User: The target is a DUF1460 domain-containing protein from Bacteroidales, though the sequence used may be only one domain of it. The binder is a minibinder of 86 residues.
Target sequence: MKKWMVFVWSTLVCMACSAQEKADYTPEDRAIFDTYVQAMQGKEHLPLGDLLVETAKFFKDRPYVASTLEKEPERLVINLRELDCTTLVESVLALARTVKAGNPSFEAYAGQLKQLRYRQGEIHDYTDRLHYFSDWIHENRRKGIVRDVTSAIGGEPYRLKMSFMSAHPDKYRQLKAHSEWVKVMREKEQEISSRETYACIPEKEIERCGSGMRNGDIVCFVTNIEGLDISHVGFIDREGEMLTFIHASSSAGKVIVNPESLQTYVTDGKRTTGVMIVRPQEP
Starting binder: MSRKLRLAKKLEKIVLKLASKKDKKKAEKIFEQYIEILEIEEKGEEEFESLSELNQFLEIERDFRKLIRKYSKNKEVRRLYEELVK

Modelled complex:
């Protein structure tokens, strides 16, 4: 008598680590997520770039707060209440990807955010967080989440020379407290510096290259600070004839559509020498 | 008081005289933020919880530079700023 064997390939076989992870969030963050999902009803089919602009504008006027991720032990922080330039980009991209994937849930959003923020989507410690945005670009390009379009739209080859965090460990609370992580950060800096994949649109070329920039592109402001890559980020947003961007502005104290053009913003910045343009990909 | 602090406060006095009533409150805030950064730098007290806080300092410097450019037709504003950023 042959036994009928039905092999059910269950996604539950190795769930122990994922099921035990705790995201750090408040009831207000869940409420903001629910409000966002409701606001995006009827907009789910927009091209991703347009949905990203809609999503970023949903956060307009939210307070600017830096360093909201600095929790020990390292864990996934979900903070939709208040944002800095990087957490705005990560939150908006994760939200829009969650909506595009269908059946949006807070748990699906958490998974998207974890994938964007952490190397290989894994949290072991502080050094797994993608602190340098050039490394964030590389990791998320490898994941197929973004494409670096800087070269395609007129950018020139650009070599990064990374050292900032490992050269200033006493200036970072967690590196000061965990000297073993300084070596890990130095190794990451050396890896980033060895990459020949980056391009940059110099300050003087931004207006000329602007026709190649699309709504929802991530604009990354390249800095001349020794050992550092990118000082600020936002989403490209074309407001009529003005090419501008949406960002969490510390000077405004909140998320804004920048009132001046991208060209003017870069020209005003002594520490900004050009931009990289990174294009989120449909999930 | 350090050289940079003296220059910044002298520059503030001139810019606030030039500012319209509409613009004066914003100019006061930008100078307050910039002077606070100078005070932190002089004491060697720069400390970051993250790279995000570095960006915050850079945004204040950007706002300051933009404010000074608005009044740069005044020769003394240009002279003081050039000395300040040396």
């Amino acid at each position: 008598m042959k036994k009928w064997m039905v092999f059910v390939w269950s996604t539950l076989v190795c769930m122990a680590c994922s099921a035990q992870e705790k995201a750090d969030y408040t009831p207000e963050d869940r409420a903001i997520f629910d409000t966002y999902v409701q606001a995006m009803q009827g907009k789910e089919h927009l091209p991703l770039g347009d949905l990203l602009v809609e999503t970023a504008k949903f956060f307009k006027d939210r307070p600017y707060v830096a360093s909201t991720l600095e929790k020990e032990p390292e864990r996934l922080v979900i903070n939709l209440r208040e944002l800095d330039c990087t957490t705005l980009v990560e939150s908006v991209l994760a939200l829009a990807r969650t909506v595009k994937a269908g059946n949006p849930s807070f748990e699906a959003y958490a998974g998207q955010l974890k994938q964007l923020r952490y190397r290989q989507g894994e949290i072991h410690d502080y050094t797994d967080r993608l602190h340098y945005f050039s490394d964030w670009i590389h990791e998320n390009r490898r994941k197929g989440i973004v494409r670096d379009v800087t070269s395609a739209i007129g950018g020139e080859p650009y070599r990064l020379k990374m050292s900032f965090m490992s050269a200033h460990p006493d200036k970072y609370r967690q590196l000061k407290a965990h000297s073993e992580w300084v070596k890990v950060m130095r190794e990451k800096e050396q890896e980033i510096s060895s990459r020949e994949t980056y391009a940059c649109i110099p300050e003087k070329e931004i207006e000329r290259c602007g026709s190649g920039m699309r709504n929802g592109d991530i604009v990354c402001f390249v800095t001349n600070i020794e050992g550092l890559d990118i000082s600020h980020v936002g989403f490209i947003d074309r407001e009529g004839e003005m090419l501008t961007f949406i960002h969490a502005s510390s000077s405004a104290g909140k998320v804004i559509v920048n009132p001046e053009s991208l060209q003017t913003y870069v020209t005003d910045g002594k520490r900004t020498t050009g931009v990289m343009i990174v294009r989120p990909q449909e999930p | 008081m350090s050289r940079k602090l003296r220059l910044a406060k002298k520059l503030e006095k001139i810019v606030l005289k030039l500012a319209s009533k509409k613009d004066k409150k914003k100019a006061e805030k930008i100078f307050e933020q910039y002077i606070e950064i100078l005070e932190i730098e002089e004491k060697g007290e720069e400390e970051f919880e993250s790279l995000s806080e570095l960006n915050q300092f850079l945004e204040i410097e950007r706002d300051f530079r933009k404010l000074i450019r608005k009044y740069s037709k005044n020769k003394e504003v240009r002279r003081l700023y050039e000395e300040l950023v040396k």
Where on the target does the binder sit?

Advisor: It sits on a mixed surface. One part is basic, with Lys171, Arg173 and Arg271. Another is acidic, with Glu70, Asp84, Glu260 and Asp268. Between them lie greasy or aromatic residues such as Phe164, Tyr172, Leu228 and Tyr265. The binder meets this surface with a loop, roughly residues 44 to 50, and with helix 3, which follows it. Every structure and every binding effect discussed here is a model's prediction, not an experimental finding.

User: The first round makes two mutations to that template: Glu49→Arg in the loop and Arg62→Lys in helix 3. Do they favour binding or disfavour it?

Advisor: They disfavour it, strongly, according to the prediction, so the template stays as it was. Glu49 lies lightly against Ser67, Glu70, Tyr172 and Arg173 of the target; Arg49 rests on Ser67 and Arg173, putting two positive charges close together. Arg62 hydrogen-bonds to Tyr265 and Thr272, while Lys62 keeps only packing, on Asp268 and Gly269. Lysine has fewer hydrogen-bonding groups than arginine, which may contribute, but the pair was tested together and the blame can't be divided.

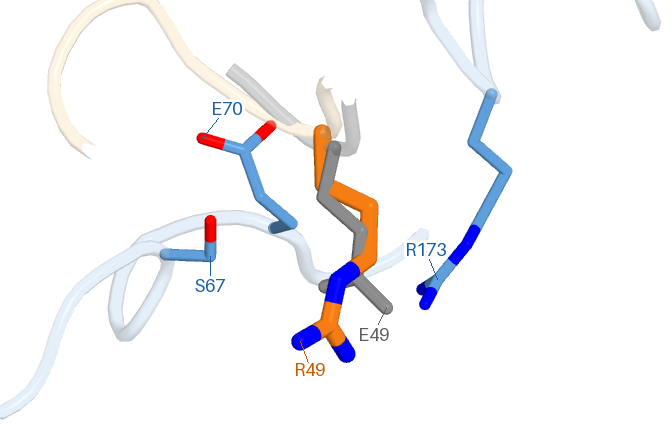
Glu49→Arg in close-up, with the old side chain in gray, the new one in orange and target residues Ser67, Glu70 and Arg173 in blue. Dashes in these pictures mark polar contacts in a single prediction; only those that persist from model to model count as bonds in the text.

User: Next is Ser52→Gly, at the start of helix 3. What is the expected binding outcome?

Advisor: Probably improved binding, by a plain margin, so Gly52 joins the template. Ser52 packs on the target's Ala66 and Asp84 and hydrogen-bonds to Asp84. Gly52 gives that up, but its backbone hydrogen-bonds to Tyr64. Nearby, Phe48 gains packing on Phe164 and a backbone hydrogen bond to Tyr172, whereas Glu47 loses a salt bridge with Lys176 and Leu51 lets go of Tyr132 and Phe164. The better-placed Phe48 may account for the gain, though with contacts both won and lost that is only an inference.

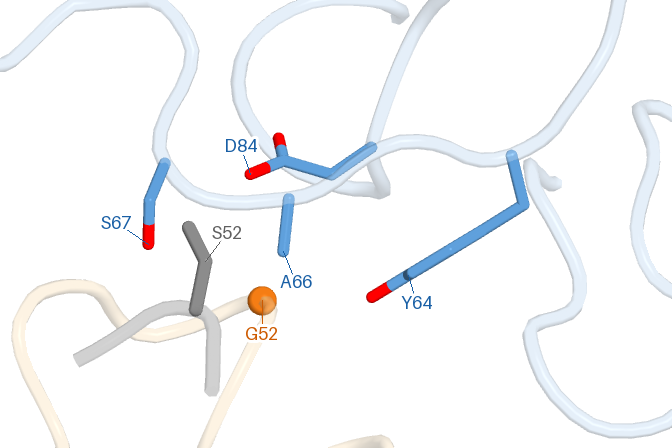
Ser52→Gly in close-up, with target residues Tyr64, Ala66, Ser67 and Asp84.

User: With Gly52 in place, how would Gln56→Glu, further along helix 3, change the interaction with the target?

Advisor: It likely wouldn't change it; the predictions come out about level, and Gln56 stays. Either side chain packs on the target's Tyr64 and Ser250. The one listed loss is elsewhere, Phe48's backbone hydrogen bond to Tyr172. Glutamine and glutamate are nearly the same size, which probably explains why the added charge matters little here.

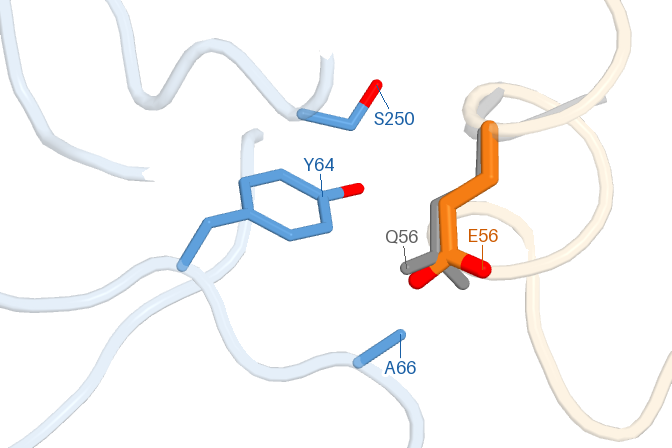
Gln56→Glu in close-up, with target residues Tyr64, Ala66 and Ser250.

User: Now Phe48→Ile in the loop, together with Asn55→Leu in helix 3. Do they favour binding?

Advisor: No, the model has them disfavouring it, by a large margin, and the template is unchanged. Phe48 packs on Phe164, Lys171 and Tyr172 of the target; Ile48 packs only on Lys171, though the backbone bond to Lys171 survives. Asn55 hydrogen-bonds to His232 and to the backbone of Ser231, and Leu55 swaps this for packing on Leu228 and Ser231. Isoleucine has no aromatic ring and leucine cannot hydrogen-bond through its side chain, so either change could plausibly hurt. The round doesn't separate them.

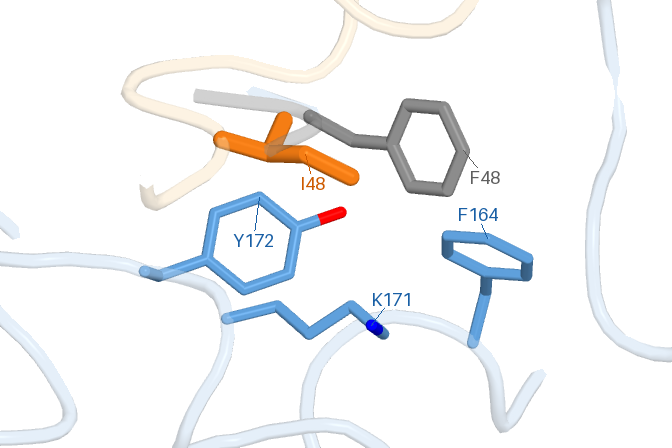
Phe48→Ile in close-up, with target residues Phe164, Lys171 and Tyr172.

User: Phe48→Tyr/Leu58→Val touches the same loop position and another site in helix 3. What is the expected outcome?

Advisor: Probably improved binding, again by a plain margin, and both mutations enter the template. Tyr48 keeps the packing on the target's Phe164, Lys171 and Tyr172 and the backbone bond to Lys171, but not the backbone bond to Tyr172. Val58 still packs on Arg271 and gives up Ile225. Elsewhere Glu53 reaches Ala66, and Arg65 adds a hydrogen bond to the backbone of Gly269. Tyrosine retains the aromatic ring, which fits the preserved packing, but the contacts don't show which mutation brings the gain.

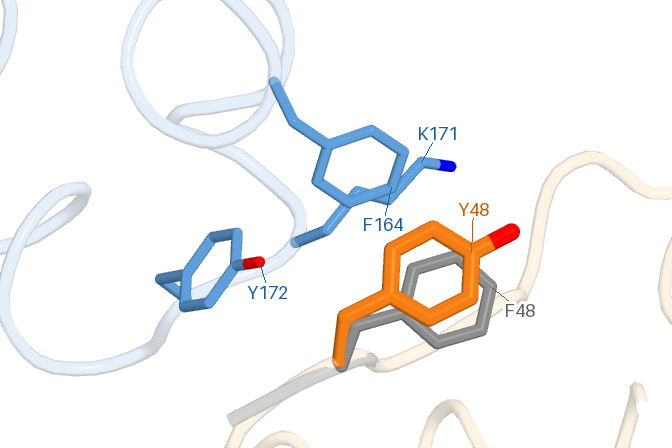
Phe48→Tyr in close-up, with target residues Phe164, Lys171 and Tyr172.

User: From this new template, how would Glu46→His in the loop and Asp63→Tyr in helix 3 change the interaction?

Advisor: They would weaken it a great deal, the model predicts, so neither is kept. Glu46 forms a salt bridge with the target's Lys171, while His46 hardly meets that lysine. Asp63 hydrogen-bonds to Ser251; Tyr63 only packs against it. Arg65 also loses its bond to the backbone of Thr267. Losing a negative charge beside a lysine is a likely part of the cost, but the share due to Tyr63 is unknown.

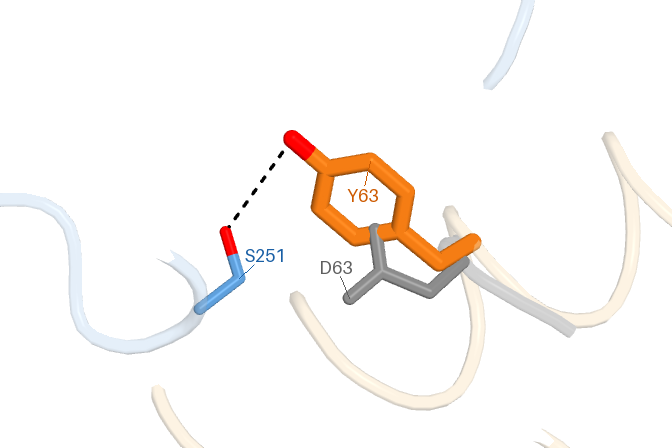
Asp63→Tyr in close-up, with target residue Ser251.

User: Glu49→Arg returns, this time paired with Asp63→Val. Does the pair favour binding or disfavour it?

Advisor: Neither, it seems: predicted binding is about the same, and the template stands. In this template Glu49 has a salt bridge with the target's Arg173, though it also sits near the like-charged Glu70. Arg49 packs on Ser67 and faces Arg173 with the same charge. Val63 has little more than a glancing contact with Ser251, but Glu59 now hydrogen-bonds to that serine and Glu61 packs on Arg271. Those gains may offset the losses.

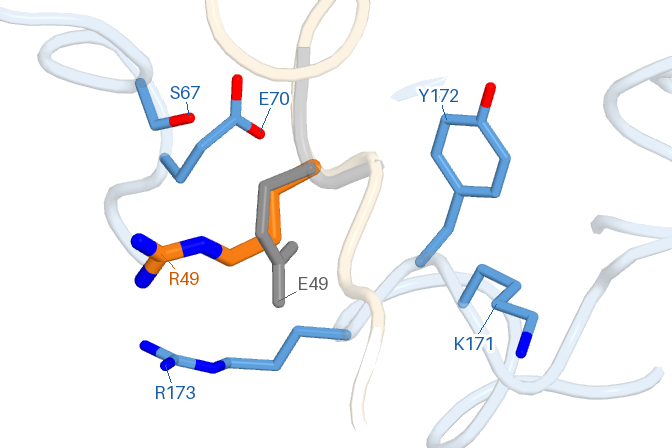
Glu49→Arg in close-up, with target residues Ser67, Glu70, Lys171, Tyr172 and Arg173.

User: Two more in helix 3: Leu54→Val and Glu61→Tyr. What is the expected binding outcome?

Advisor: Probably diminished binding, and severely so; the template keeps Leu54 and Glu61. Leu54 packs on the target's Phe164 and Leu228, and the smaller Val54 holds only Phe164. Glu61 makes a salt bridge with Arg271, while Tyr61 settles on nothing. Tyrosine cannot replace glutamate's negative charge, which is a reasonable partial explanation, but the two effects remain tangled.

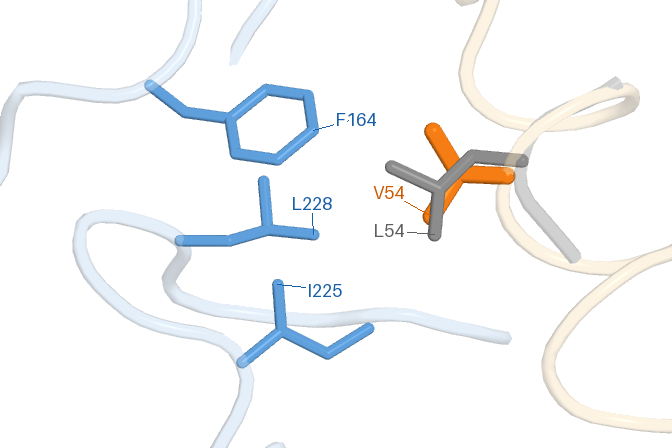
Leu54→Val in close-up, with target residues Phe164, Ile225 and Leu228.

User: How would Glu59→Asp/Arg65→Gln, also in helix 3, change the interaction?

Advisor: It likely wouldn't change it; the prediction is about even, and neither mutation is carried forward. Glu59 hydrogen-bonds to and packs on the target's Tyr265, whereas the shorter Asp59 hydrogen-bonds to Ser250. Arg65 bonds to the backbone of Thr267, Asp268 and Gly269; Gln65 bonds to the backbone of Lys270 and packs there. Arg69 adds a bond to the backbone of Asp268. Both replacements are still polar and find other partners, which may be why little is lost.

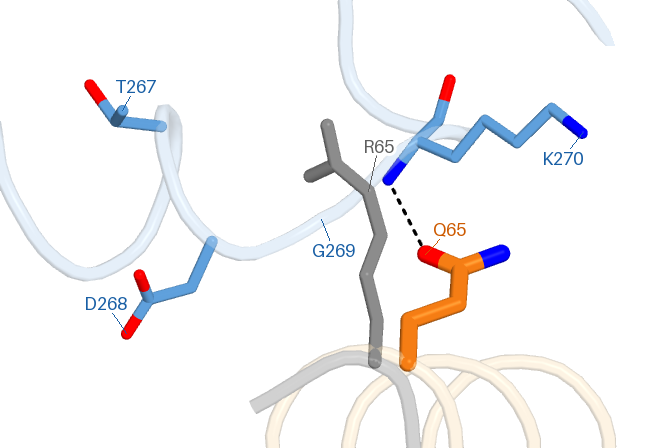
Arg65→Gln in close-up, with target residues Thr267, Asp268, Gly269 and Lys270.

User: Back in the loop, Tyr48→His comes with Glu49→Arg. Do they favour binding or disfavour it?

Advisor: They disfavour it, plainly though not drastically, in the model's estimate, and the template holds. His48 keeps every listed contact of Tyr48: the target's Phe164, Lys171 and Tyr172, plus the backbone bond to Lys171. Arg49 again trades the salt bridge with Arg173 for packing on Ser67, and Glu53 loses Ala66. Since Arg49 made no clear difference beside Val63, His48 is a suspect, but the contacts don't show why it would be worse.

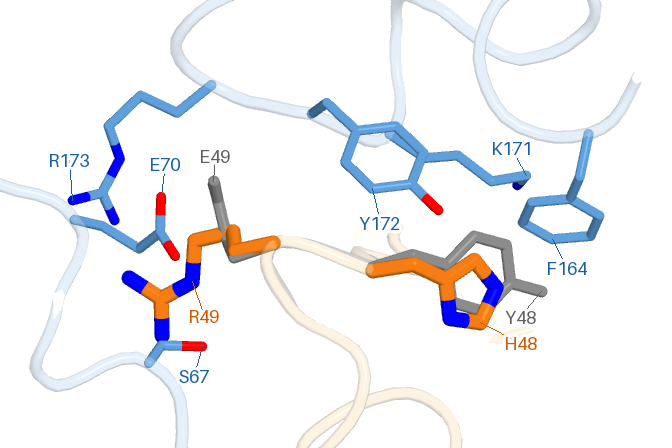
Tyr48→His/Glu49→Arg in close-up, with target residues Ser67, Glu70, Phe164, Lys171, Tyr172 and Arg173.

User: Leu54→Ile is tried alone. What is the expected outcome?

Advisor: Probably unchanged binding, so Leu54 stays. Ile54 packs on the target's Phe164 and Leu228 just as Leu54 does, and the only listed loss is Glu53's contact with Ala66. The two side chains are equally large and greasy, which fits the level result.

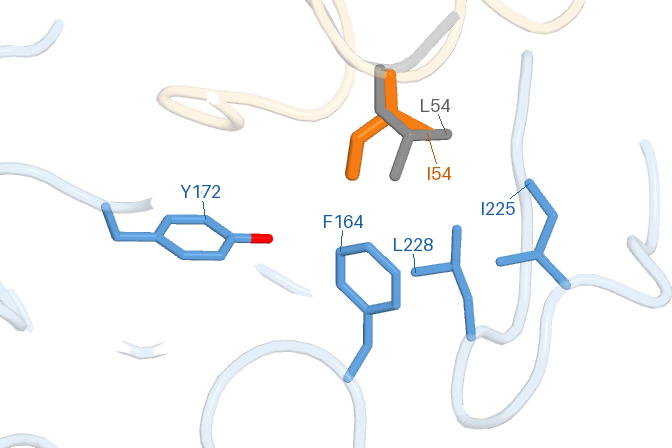
Leu54→Ile in close-up, with target residues Phe164, Tyr172, Ile225 and Leu228.

User: And Gly44→Ser, at the start of the loop, also alone? How would it change the interaction?

Advisor: It would weaken it severely, by prediction, and the template keeps Gly44. The backbone of Gly44 hydrogen-bonds to the target's Lys171; Ser44 makes no lasting contact. Ser50 also loses its bond to the backbone of Ser67, and Leu51 shifts from Cys85 and Ser231 to Tyr132 and Phe164. With a single mutation, the loss belongs to this position. Perhaps the loop has no room for even a small side chain here.

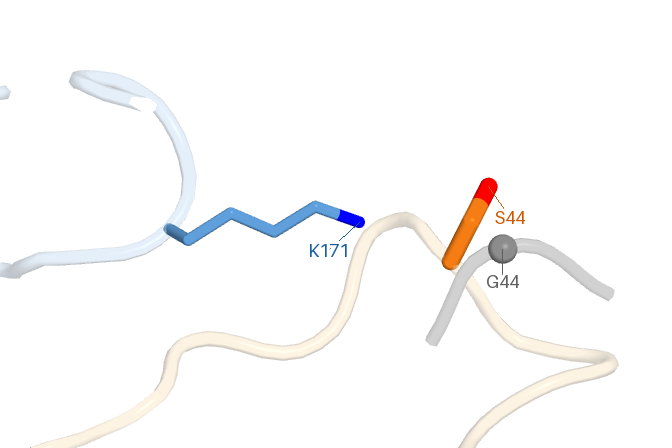
Gly44→Ser in close-up, with target residue Lys171.

User: Two loop glutamates change together in Glu46→His/Glu49→His. Does that favour binding?

Advisor: It disfavours it, plainly, in the prediction, and both glutamates remain. His46 keeps a backbone hydrogen bond to the target's Lys171 but not the salt bridge. His49 packs on Glu70 and loses its salt bridge with Arg173. Glu47 partly compensates by packing on Lys171 and pairing with Lys176. Histidine is a poor substitute for a negative charge beside basic residues, which probably explains much of the drop.

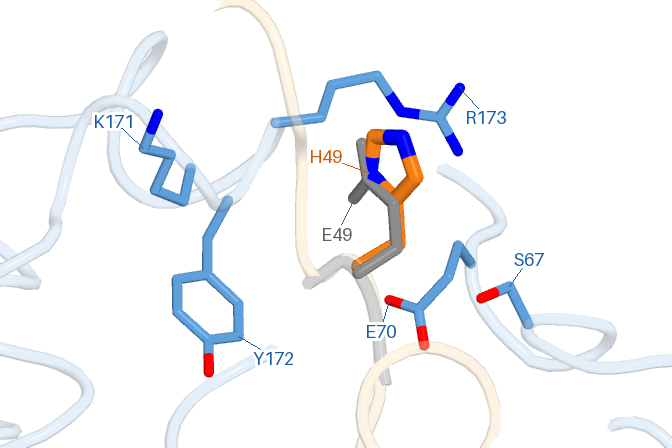
Glu49→His in close-up, with target residues Ser67, Glu70, Lys171, Tyr172 and Arg173.

User: Arg65→Lys in helix 3 is joined by Val85→Glu in helix 4. What is the expected binding outcome?

Advisor: Probably improved binding, plainly, so both become part of the template. Lys65 still bonds to the backbone of the target's Thr267 and Gly269, dropping Asp268's, and packs on Asp268 and Lys270. Val85 hardly meets Lys270, whereas Glu85 packs on it and forms a salt bridge. Glu61 gains contact with Lys270 too. The new pairing of opposite charges is the likeliest source of the gain, though Lys65 may share in it.

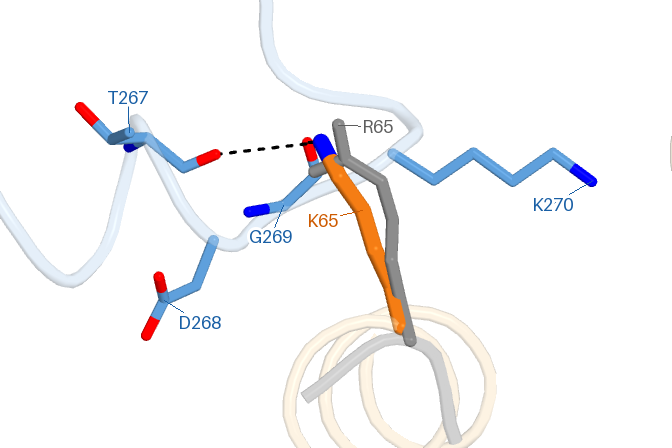
Arg65→Lys in close-up, with target residues Thr267, Asp268, Gly269 and Lys270.

User: Then Glu49→His/Ser50→Gln, side by side in the loop. How would they change the interaction?

Advisor: They would weaken it greatly, the model predicts, and the template is unchanged. His49 touches the target's Ser67, Glu70 and Arg173 but has no salt bridge. Ser50 hydrogen-bonds to Ser67 and its backbone; the bulkier Gln50 loses both bonds and packs on Leu69 instead. Glu47 does pick up a salt bridge with Arg173, evidently not enough to compensate. Size may be Gln50's problem, but the two mutations can't be separated.

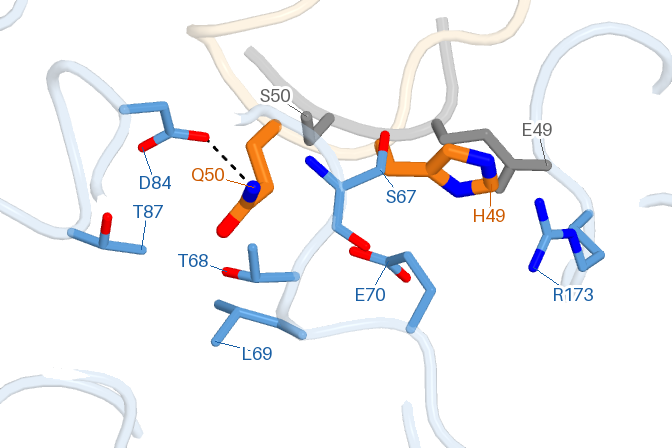
Glu49→His/Ser50→Gln in close-up, with target residues Ser67, Thr68, Leu69, Glu70, Asp84, Thr87 and Arg173.

User: Which design is the overall best, then?

Advisor: It is the template carrying Ser52→Gly, Phe48→Tyr, Leu58→Val, Arg65→Lys and Val85→Glu. It is predicted to bind far better than the starting design, with a confidently modelled interface.
Final binder: MSRKLRLAKKLEKIVLKLASKKDKKKAEKIFEQYIEILEIEEKGEEEYESLGELNQFVEIERDFKKLIRKYSKNKEVRRLYEELEK

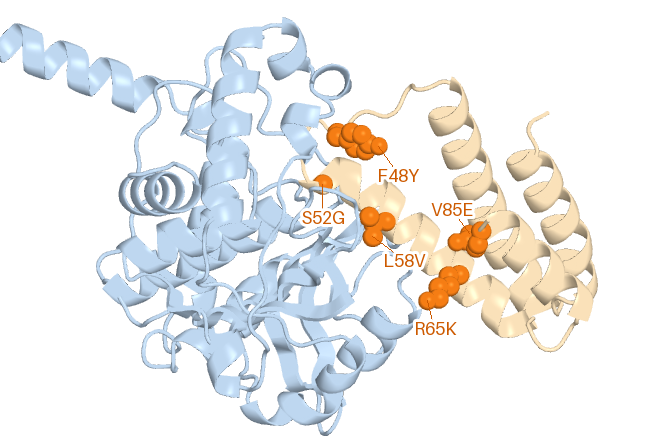
The whole final complex, with the target in pale blue, the binder in pale orange and the side chains that differ from the start as orange spheres.

User: What does this target want from a binder?

Advisor: The predictions favour a loop with glycine at 44, the clearest single requirement, and an aromatic at 48 against Phe164, Lys171 and Tyr172. Tyrosine sits in the best design; isoleucine and histidine appear only in losing pairs. Glutamate suits 46, beside Lys171. It also seems the safer choice at 49, near Arg173, although arginine there was neutral in one pairing. Small, polar Ser50 suits Ser67.

In helix 3, glycine is favoured at 52, and a large aliphatic at 54, leucine or isoleucine, covers Phe164 and Leu228. Asn55 and Glu61 look worth keeping for their polar contacts with Ser231 and His232 and with Arg271, but their replacements were tested only in pairs. Position 65 wants a side chain that can hydrogen-bond to the backbone around residues 267 to 270, and Arg62 meets Tyr265 and the acidic Asp268 and Glu260. Positions 56 and 59 seem tolerant of similar polar residues. In helix 4, an acid at 85 can pair with Lys270.

What to avoid, on these predictions, is any side chain at 44, loss of negative charge at 46 facing Lys171, and bulk at 50, the last with some doubt because it was never tested alone.